# Shaping an antibody against an ABM domain

A leucine sits in a helical stretch of the target just beyond an aspartate and a glutamate, an oily side chain in charged company. It belongs to an ABM domain-containing protein from a Rhodospirillaceae bacterium, and the binder is an antibody Fv.

Target sequence: MTKEVSMLGKLIIKDGKTGLAAPLVSKLLDDVKTQGNAVRYEYFIAGNEVHLFEAYADSDGWERHVDRFLENYADEFLTIFEPNQMFAYGPVSQKLKEKIKDFGFTYFDKLGGV

Starting antibody: VH: EVQLVESGGGLIQPGGSLRLSCVVSGFTVSDNPMSWIRQAPGKGLEWVSVIYTVGMKLYADSVKGRFTISRDSSQNTLYLQMNSLRAEDTAVYYCARGDTEFDAWGQGTLVTVSS VL: DIQMTQSPSPLSASVGDRVTITCQASQDIIYLLNWYQQKPGKAPKLLIHDASTLQAGVPSRFSGSGSGTDFTFTISSLQPEDIATYYCQQSRSSPYTFGGGTKVEIK

Predicted starting complex, target first:
């Protein structure tokens, strides 16, 4: 049974903040690469809409990224991006659910996949 | 026409509780970030809390653990539950639309915390 | 926390004068600064966001400029209805702190 967990964040770039998004994304990509917590960590853009896709080998990996994100990046992130919808996929641990309970996630169990 | 109307302020003793309400018209409360901002008598403005469209909540350190922001989409209303009130919480409390820029404000409701 | 320092406070001027208010941030805030007007007994009103962008319906006599740590708010020709306290507010990092305010009075 896979322990993999993933998420989709649908974000809106705030009016007047477009030029700040790419530098912040670059900092987050560098952090994720250095820490090695994530299996995938990708931003996709169409106009002012951004989709953030994350995947982790297990909830512990995601939790380590959450801790670093909250400590180092969350303030700047929320200045630039407005979270519109947040979805979590797979067997997210109860410990992690409690930590992110105020983030507005909707949780989905895996129905299937290859 | 955008309107925000706060209510629920009053005189309360230290350690007491109050719940503030902000009834919104002209837009949907759950489709926007919504904030509480306060102003002590004769003083400047202090951001208190925000709730985002996804339900994420942030608080100023001075109120964290004592205040809870919430909303009810069916009544188009924003709330601030204030517990363990202190004298330094005495202020006019404004509800406002926004998280980092506050482009619509109510007229405020006064909370006085005094023995 | 990022501290915001406004000057002068208070400010007295005559109708028709150019009024200039400055705001200094304790850290670099790029252009992420807003200006509000608060008339006595009323709620604040957002006039300018992101240093220089006027809100819709705000008279063109109001303007803002600056970046980094130093910002300026200008009323090109003071009108009687501009009597108010003006606040700057940074939006780079929570808590989104306000300046102490500048009360503008008629001489």
């Amino acid at each position: 049974m896979t322990k993999e967990v993933s998420m989709l964040g649908k974000l809106i770039i705030k009016d007047g903040k477009t030029g700040l998004a790419a530098p912040l994304v670059s900092k987050l990509l560098d952090d994720v690469k250095t820490q090695g917590n994530a299996v995938r960590y990708e931003y996709f853009i169409a106009g002012n809409e951004v989709h953030l896709f994350e995947a982790y080998a297990d909830s512990d990996g995601w939790e380590r990224h959450v801790d670093r994100f909250l400590e180092n990046y969350a303030d700047e992130f929320l200045t630039i991006f407005e979270p519109n919808q947040m979805f979590a996929y797979g067997p997210v641990s109860q410990k992690l659910k409690e930590k992110i309970k105020d983030f507005g996630f909707t949780y989905f169990d895996k129905l299937g996949g290859v | 026409e955008v309107q925000l109307v706060e209510s629920g302020g009053g005189l309360i003793q230290p350690g007491g509780s109050l719940r503030l309400s902000c009834v919104v018209s002209g837009f949907t409360v759950s489709d926007n970030p919504m904030s509480w901002i306060r102003q002590a008598p004769g003083k400047g403005l202090e951001w208190v809390s925000v709730i985002y469209t996804v339900g994420m909540k942030l608080y100023a350190d001075s109120v964290k653990g004592r205040f809870t922001i919430s909303r009810d989409s069916s009544q188009n209303t924003l709330y601030l539950q204030m517990n363990s009130l202190r004298a330094e919480d005495t202020a006019v409390y404004y509800c406002a639309r926004g998280d980092t820029e506050f482009d619509a404000w109510g007229q405020g409701t006064l909370v006085t915390v005094s023995s | 926390d990022i501290q915001m320092t406004q000057s002068p406070s208070p400010l007295s001027a005559s109708v028709g004068d150019r009024v200039t208010i400055t705001c200094q941030a304790s850290q670099d805030i790029i252009y992420l600064l807003n200006w509000y007007q608060q008339k006595p007994g009323k709620a604040p009103k957002l006039l300018i966001h992101d240093a220089s962008t006027l809100q819709a319906g705000v008279p063109s006599r109001f303007s803002g400029s600056g970046s980094g740590t130093d910002f300026t708010f200008t009323i090109s020709s003071l009108q009687p209805e501009d009597i108010a306290t003006y606040y700057c507010q940074q939006s780079r990092s929570s808590p989104y702190t306000f300046g102490g305010g500048t009360k503008v009075e008629i001489k």

All structures and mutation effects here come from computer prediction, not measurement. Antibody residues carry a VH or VL label and are numbered sequentially along each chain; unlabelled residues are the target's. Each design mutates the best one so far, called the template.

## Design 1: arginine in place of VH Pro33

VH Pro33 lies in CDR-H1. The starting antibody has no reliable modelled placement, so the proline's contacts are unknown. If arginine here were the only difference, would binding stay the same?

Result: No, it is predicted to increase, and this becomes the template. VH Arg33 lies against Lys14 and Glu82, forming a salt bridge with the latter. That attraction probably outweighs the nearby lysine's like charge.

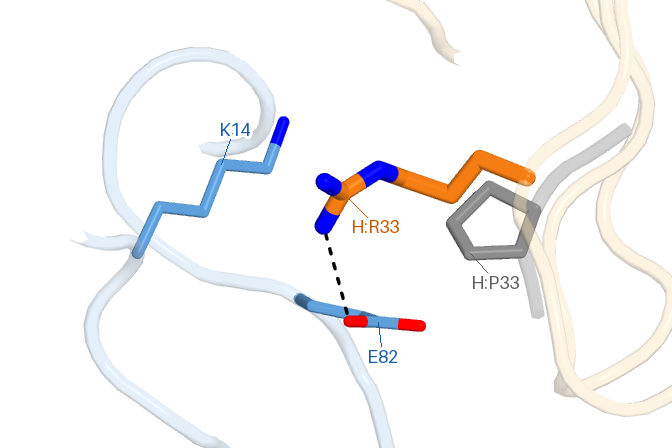
Arginine in place of VH Pro33 beside Lys14 and Glu82, with the old side chain gray, the new one orange and target residues blue. These views use one predicted model apiece and draw its polar contacts as dashes; some don't hold up in repeat predictions, and the text doesn't count them.

## Design 2: tyrosine in place of VL Ile30, lysine in place of VL Ser93

VL Ile30, in CDR-L1, grazes Leu20, while VL Ser93, in CDR-L3, rests on Asp75. How do these mutations alter the interaction?

Result: The predicted interaction is essentially unaltered, and the template stays. The tyrosine settles onto Leu20, and the lysine meets Asp75 without a salt bridge. VH Leu58 packs against Leu78 and VL Tyr96 hydrogen-bonds to Thr79, yet these additions bring no clear benefit.

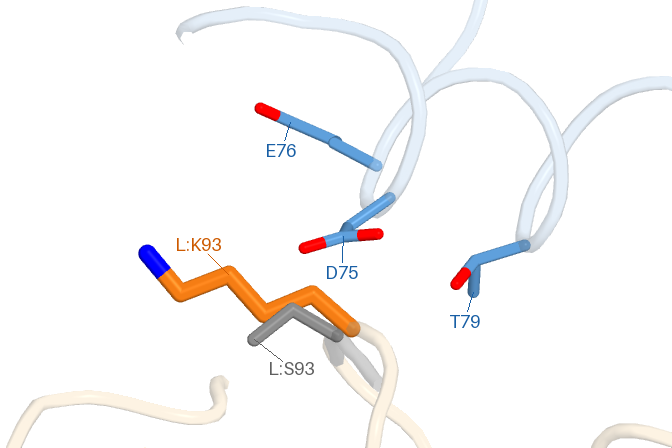
Lysine in place of VL Ser93, with Asp75, Glu76 and Thr79.

## Design 3: tyrosine in place of VH Met56

In CDR-H2, VH Met56 nestles against Leu78, Asp102 and Phe103, and shares a backbone hydrogen bond with Asp102. Is tyrosine better, worse or a tie?

Result: Far worse in the prediction, so it is dropped. No dependable pose remains. A flexible methionine can mould itself to this largely oily patch, where a rigid ring may not fit.

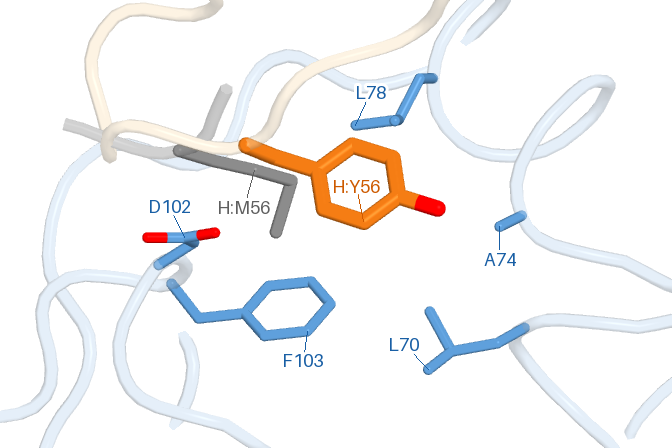
Tyrosine in place of VH Met56, with Leu70, Ala74, Leu78, Asp102 and Phe103.

## Design 4: arginine in place of VH Tyr52, glutamine in place of VH Leu58, alanine in place of VL Ile30

In CDR-H2, VH Tyr52 leans on Leu78 and VH Leu58 just reaches it. VL Ile30 grazes Leu20. Does the variant hold the target more tightly?

Result: Seemingly not; its modelled grip loosens, and the template stays. The arginine still lies on Leu78, the glutamine brushes Asp75 and Leu78, and the alanine loses touch. Reduced hydrophobic contact may outweigh a new salt bridge between VL Arg92 and Glu76.

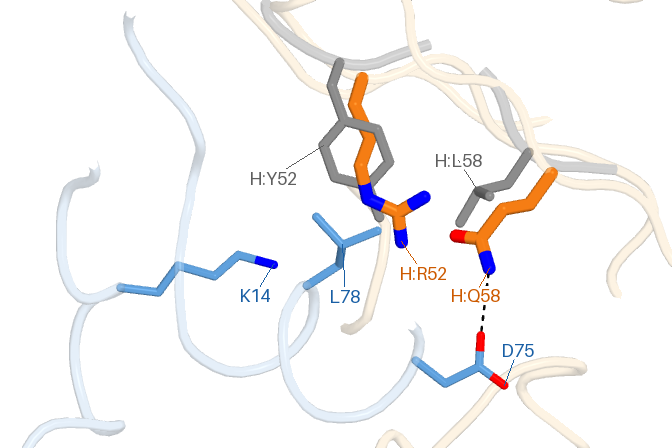
Arginine in place of VH Tyr52 and glutamine in place of VH Leu58, with Lys14, Asp75 and Leu78.

## Design 5: arginine in place of VH Leu58, tyrosine in place of VL Ile30

VH Leu58 and VL Ile30 make only glancing contact, with Leu78 and Leu20 respectively. Do these mutations damage the interface?

Result: No, predicted binding benefits, and both carry forward. VH Arg58 forms a salt bridge with Asp75 and lies along Leu78, while VL Tyr30 covers Leu20. Thr79 trades a hydrogen bond with the VL Ser91 backbone for one with VL Tyr96. Since the tyrosine also appears in the neutral Design 2, the salt bridge is the likelier cause, though it is never tested alone.

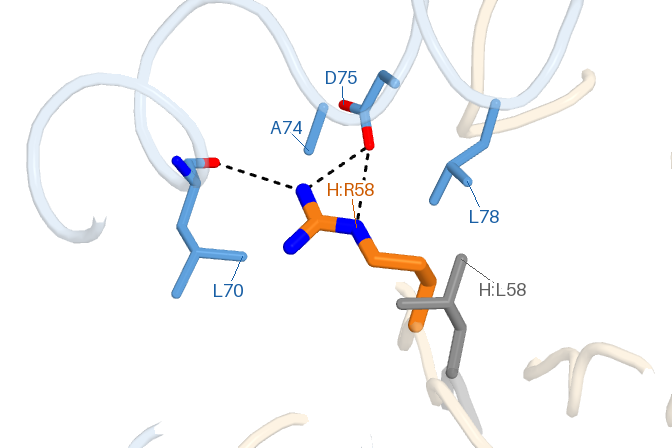
Arginine in place of VH Leu58, with Leu70, Ala74, Asp75 and Leu78.

## Design 6: asparagine in place of VH Gly55, methionine in place of VL Leu32

VH Gly55, in CDR-H2, skims Asp102. VL Leu32, in CDR-L1, presses against Lys17 and Leu20. Does the pair help or hurt?

Result: It hurts predicted binding badly and is discarded. With no trustworthy pose, contacts cannot show which mutation is responsible.

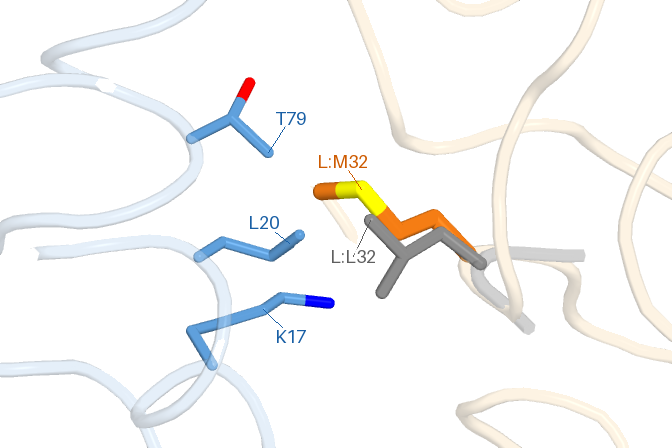
Methionine in place of VL Leu32, with Lys17, Leu20 and Thr79.

## Design 7: asparagine in place of VH Thr100

VH Thr100, in CDR-H3, sits against Thr79. With asparagine as the only change, would binding stay the same?

Result: No, it is expected to increase, giving a new template. VH Asn100 only brushes Lys17 and Thr79. VH Arg58 also leaves Leu78, and VL Tyr96 loses its bond to Thr79, so the contacts do not explain the gain.

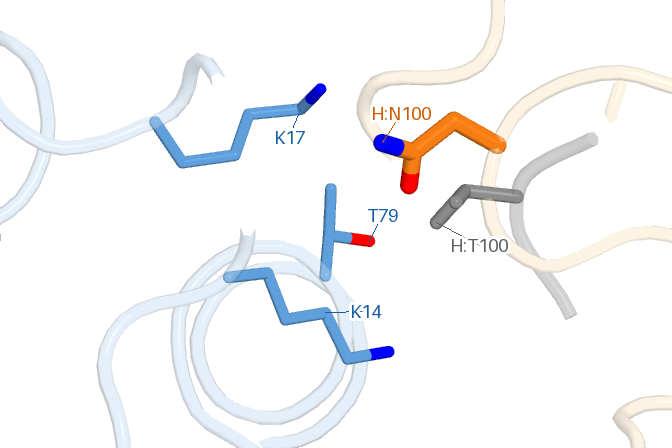
Asparagine in place of VH Thr100, with Lys14, Lys17 and Thr79.

## Design 8: asparagine in place of VH Gly55

VH Gly55 still skims Asp102. How does this mutation alone alter the interaction?

Result: The computed interaction is about the same, so glycine stays. The asparagine packs against Asp102 and hydrogen-bonds to it through backbone and side chain, perhaps merely replacing bonds to water. This tolerance points to VL Met32 as the trouble in Design 6, although the template has since changed.

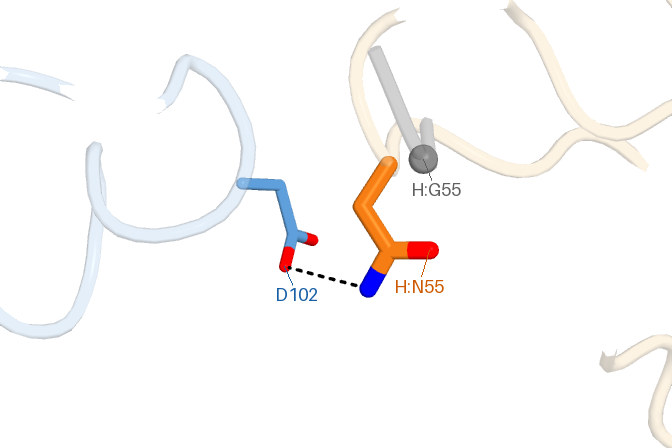
Asparagine in place of VH Gly55, with Asp102.

## Design 9: aspartate in place of VH Met56, asparagine in place of VL Ser91

VH Met56 now rests on Ala74 and Leu78, while VL Ser91, in CDR-L3, just reaches Thr79. Better, worse or a tie?

Result: Far worse by prediction, with no credible pose, and neither mutation is kept. Burying a negative charge on an oily patch near Asp75 is plausibly costly, but the asparagine may share the blame.

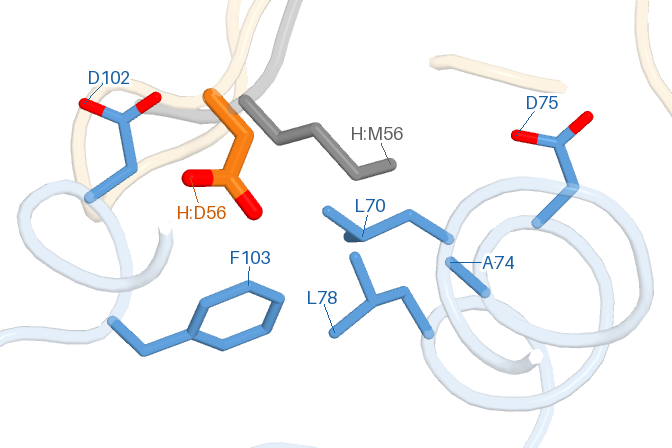
Aspartate in place of VH Met56, laid onto the earlier design's pose, with Leu70, Ala74, Asp75, Leu78, Asp102 and Phe103.

## Design 10: serine in place of VH Tyr52, valine in place of VH Asn100

VH Tyr52 hydrogen-bonds to Asp75 and covers Leu78. VH Asn100 brushes Lys17 and Thr79. Does this variant hold on more tightly?

Result: Seemingly not; its predicted grip loosens sharply, and the template stays. The serine makes no lasting contact, while the valine and VL Leu32 pack against Thr79. Losing the ring probably matters, and valine also restores a branched shape like that of the less favored threonine.

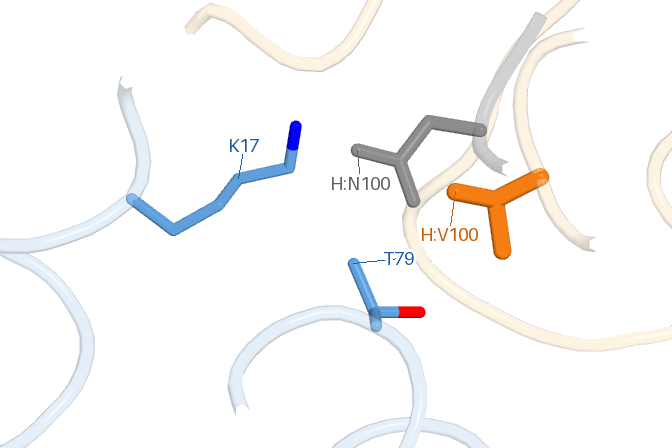
Valine in place of VH Asn100, with Lys17 and Thr79.

## Design 11: tyrosine in place of VH Arg58 and VL Leu32, lysine in place of VL Ser94

VH Arg58 pairs with Asp75 and hydrogen-bonds to the Leu70 backbone. VL Leu32 lies against Lys17 and Leu20, and VL Ser94, in CDR-L3, bonds to Asp75 through backbone and side chain. Do these mutations damage the interface?

Result: Yes, modelled binding suffers greatly, and all are dropped. No reliable pose survives. Disrupted bonding to Asp75 and crowding near Leu20 are both plausible causes.

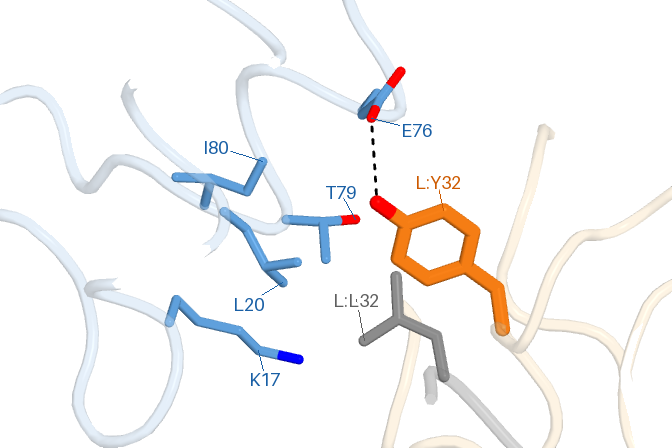
Tyrosine in place of VL Leu32, with Lys17, Leu20, Glu76, Thr79 and Ile80.

## Design 12: serine in place of VH Asp99, tryptophan in place of VH Phe102, glycine in place of VL Ser91

In CDR-H3, VH Asp99 forms a salt bridge with Lys14, and VH Phe102 has no stable target contact. VL Ser91 grazes Thr79. Does the combination help or hurt?

Result: It helps predicted binding and becomes the template, despite losing the salt bridge. Neither serine nor tryptophan holds a contact, and the glycine still grazes Thr79. The benefit may be indirect: VH Arg33 gains Leu78 packing and a hydrogen bond to the Phe81 backbone, while VH Asn100 bonds to Thr79.

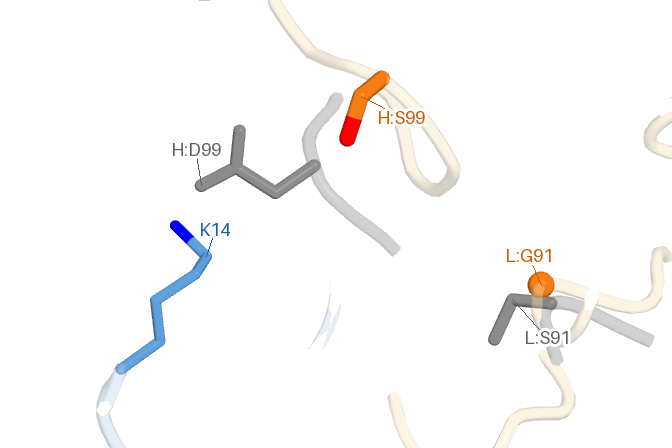
Serine in place of VH Asp99 and glycine in place of VL Ser91, with Lys14.

## Design 13: isoleucine in place of VH Arg33, tryptophan in place of VH Tyr52, phenylalanine in place of VL Tyr31

VH Arg33 touches Lys14 and Leu78, pairs with Glu82, and bonds to the Leu78 and Phe81 backbones. VH Tyr52 covers Leu78. VL Tyr31, in CDR-L1, lies on Leu20 and bonds to the Gly16 backbone. With these changes, would binding stay the same?

Result: No, it is predicted to fall steeply, so the template stays. The isoleucine only grazes Lys14, the tryptophan lies on Asp75 and Leu78, and the phenylalanine keeps Leu20 but lacks the hydroxyl to bond with Gly16. VH Met56 leaves Phe103, and VH Asn100 loses its Thr79 bond. Lost hydrogen bonds or tryptophan's bulk could be responsible.

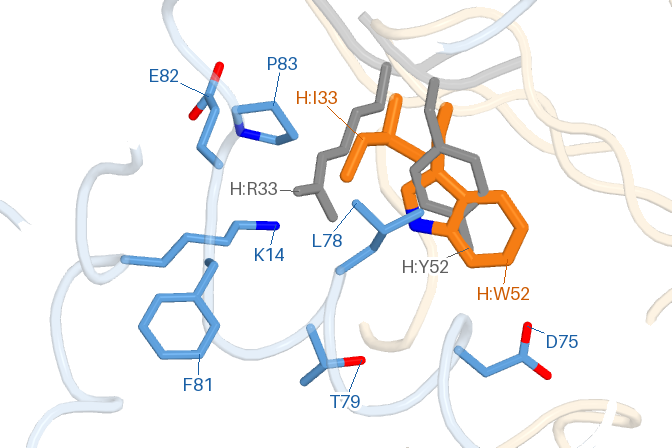
Isoleucine in place of VH Arg33 and tryptophan in place of VH Tyr52, with Lys14, Asp75, Leu78, Thr79, Phe81, Glu82 and Pro83.

## Design 14: proline in place of VH Arg33

This restores the starting residue where the arginine reaches Lys14, Leu78, Phe81 and Glu82. How does it alter the interaction?

Result: The predicted interaction barely changes, and arginine stays. Proline makes no lasting contact and VH Thr53 loses a bond to Glu82, but VH Tyr52 bonds to Asp75 and VH Val54 packs against Leu78. The arginine that helps in Design 1 now seems dispensable, so its loss alone is unlikely to explain Design 13.

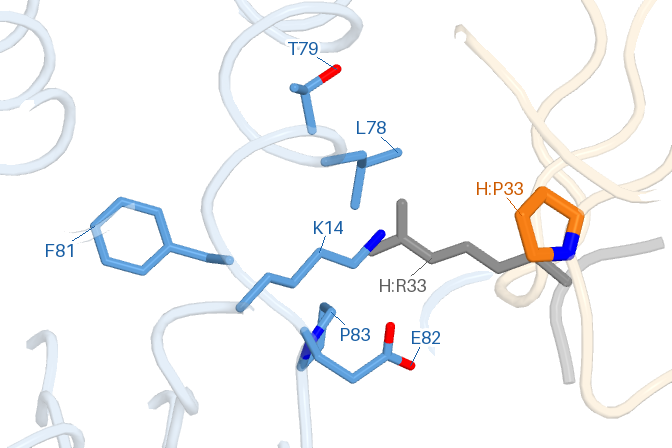
Proline in place of VH Arg33, with Lys14, Leu78, Thr79, Phe81, Glu82 and Pro83.

## Design 15: tryptophan in place of VH Gly98, lysine in place of VL Ser93

VH Gly98, in CDR-H3, has no stable contact, and VL Ser93 rests on Asp75. Better, worse or a tie?

Result: Better in the prediction, and both are kept. The tryptophan brushes Lys14 and Thr79, and the lysine stays against Asp75. VH Arg33 gives up its Lys14 and Leu78 packing and its Phe81 bond, and gains a hydrogen bond to Thr79. VH Tyr52 bonds to Asp75 and VH Val54 meets Leu78. The tryptophan may reseat neighboring loops, though neither mutation is isolated.

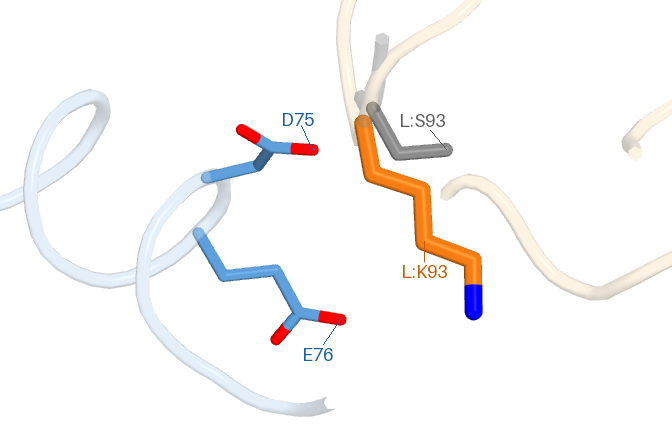
Lysine in place of VL Ser93, with Asp75 and Glu76.

## What the target wants

Design 15 is the overall best, predicted to bind far better than the start and with a confidently modelled interface. It carries VH Arg33, Arg58, Trp98, Ser99, Asn100 and Trp102, plus VL Tyr30, Gly91 and Lys93.

Final antibody: VH: EVQLVESGGGLIQPGGSLRLSCVVSGFTVSDNRMSWIRQAPGKGLEWVSVIYTVGMKRYADSVKGRFTISRDSSQNTLYLQMNSLRAEDTAVYYCARWSNEWDAWGQGTLVTVSS VL: DIQMTQSPSPLSASVGDRVTITCQASQDIYYLLNWYQQKPGKAPKLLIHDASTLQAGVPSRFSGSGSGTDFTFTISSLQPEDIATYYCQQGRKSPYTFGGGTKVEIK

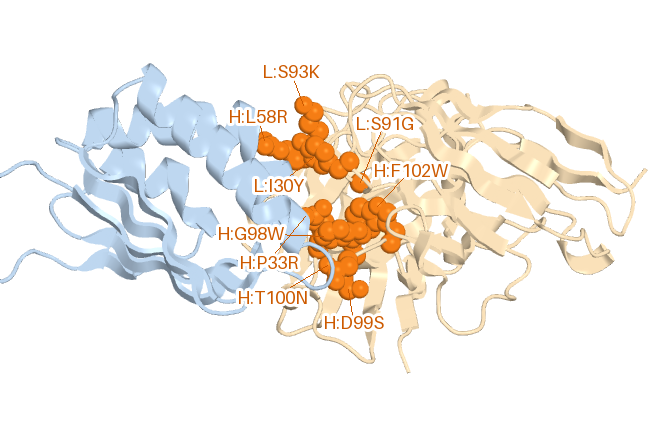
The final complex, with the target pale blue, the antibody pale orange and side chains that differ from the start as orange spheres.

The predictions favor hydrophobic cover for Leu78, supplied by VH Tyr52, Val54 and a flexible Met56. The acids beside it suit positive charges and hydrogen-bond donors: VH Arg58, VH Tyr52 and VL Ser94 for Asp75, and VL Arg92 and Tyr30 for Glu76. Leu20 takes rings and a leucine from VL Tyr30, Tyr31 and Leu32, while VL Asp50 pairs with Lys17. Near Thr79, asparagine is preferred to threonine at VH position 100, and VH Arg33 helps early but proves replaceable later.

The predictions argue against tyrosine at VH position 56. More tentatively, because these mutations come in groups, they discourage a charge there, replacing VH Tyr52 or VL Leu32, and stripping away the partners of Asp75. Extra contacts alone, such as those to Asp102, need not improve predicted binding.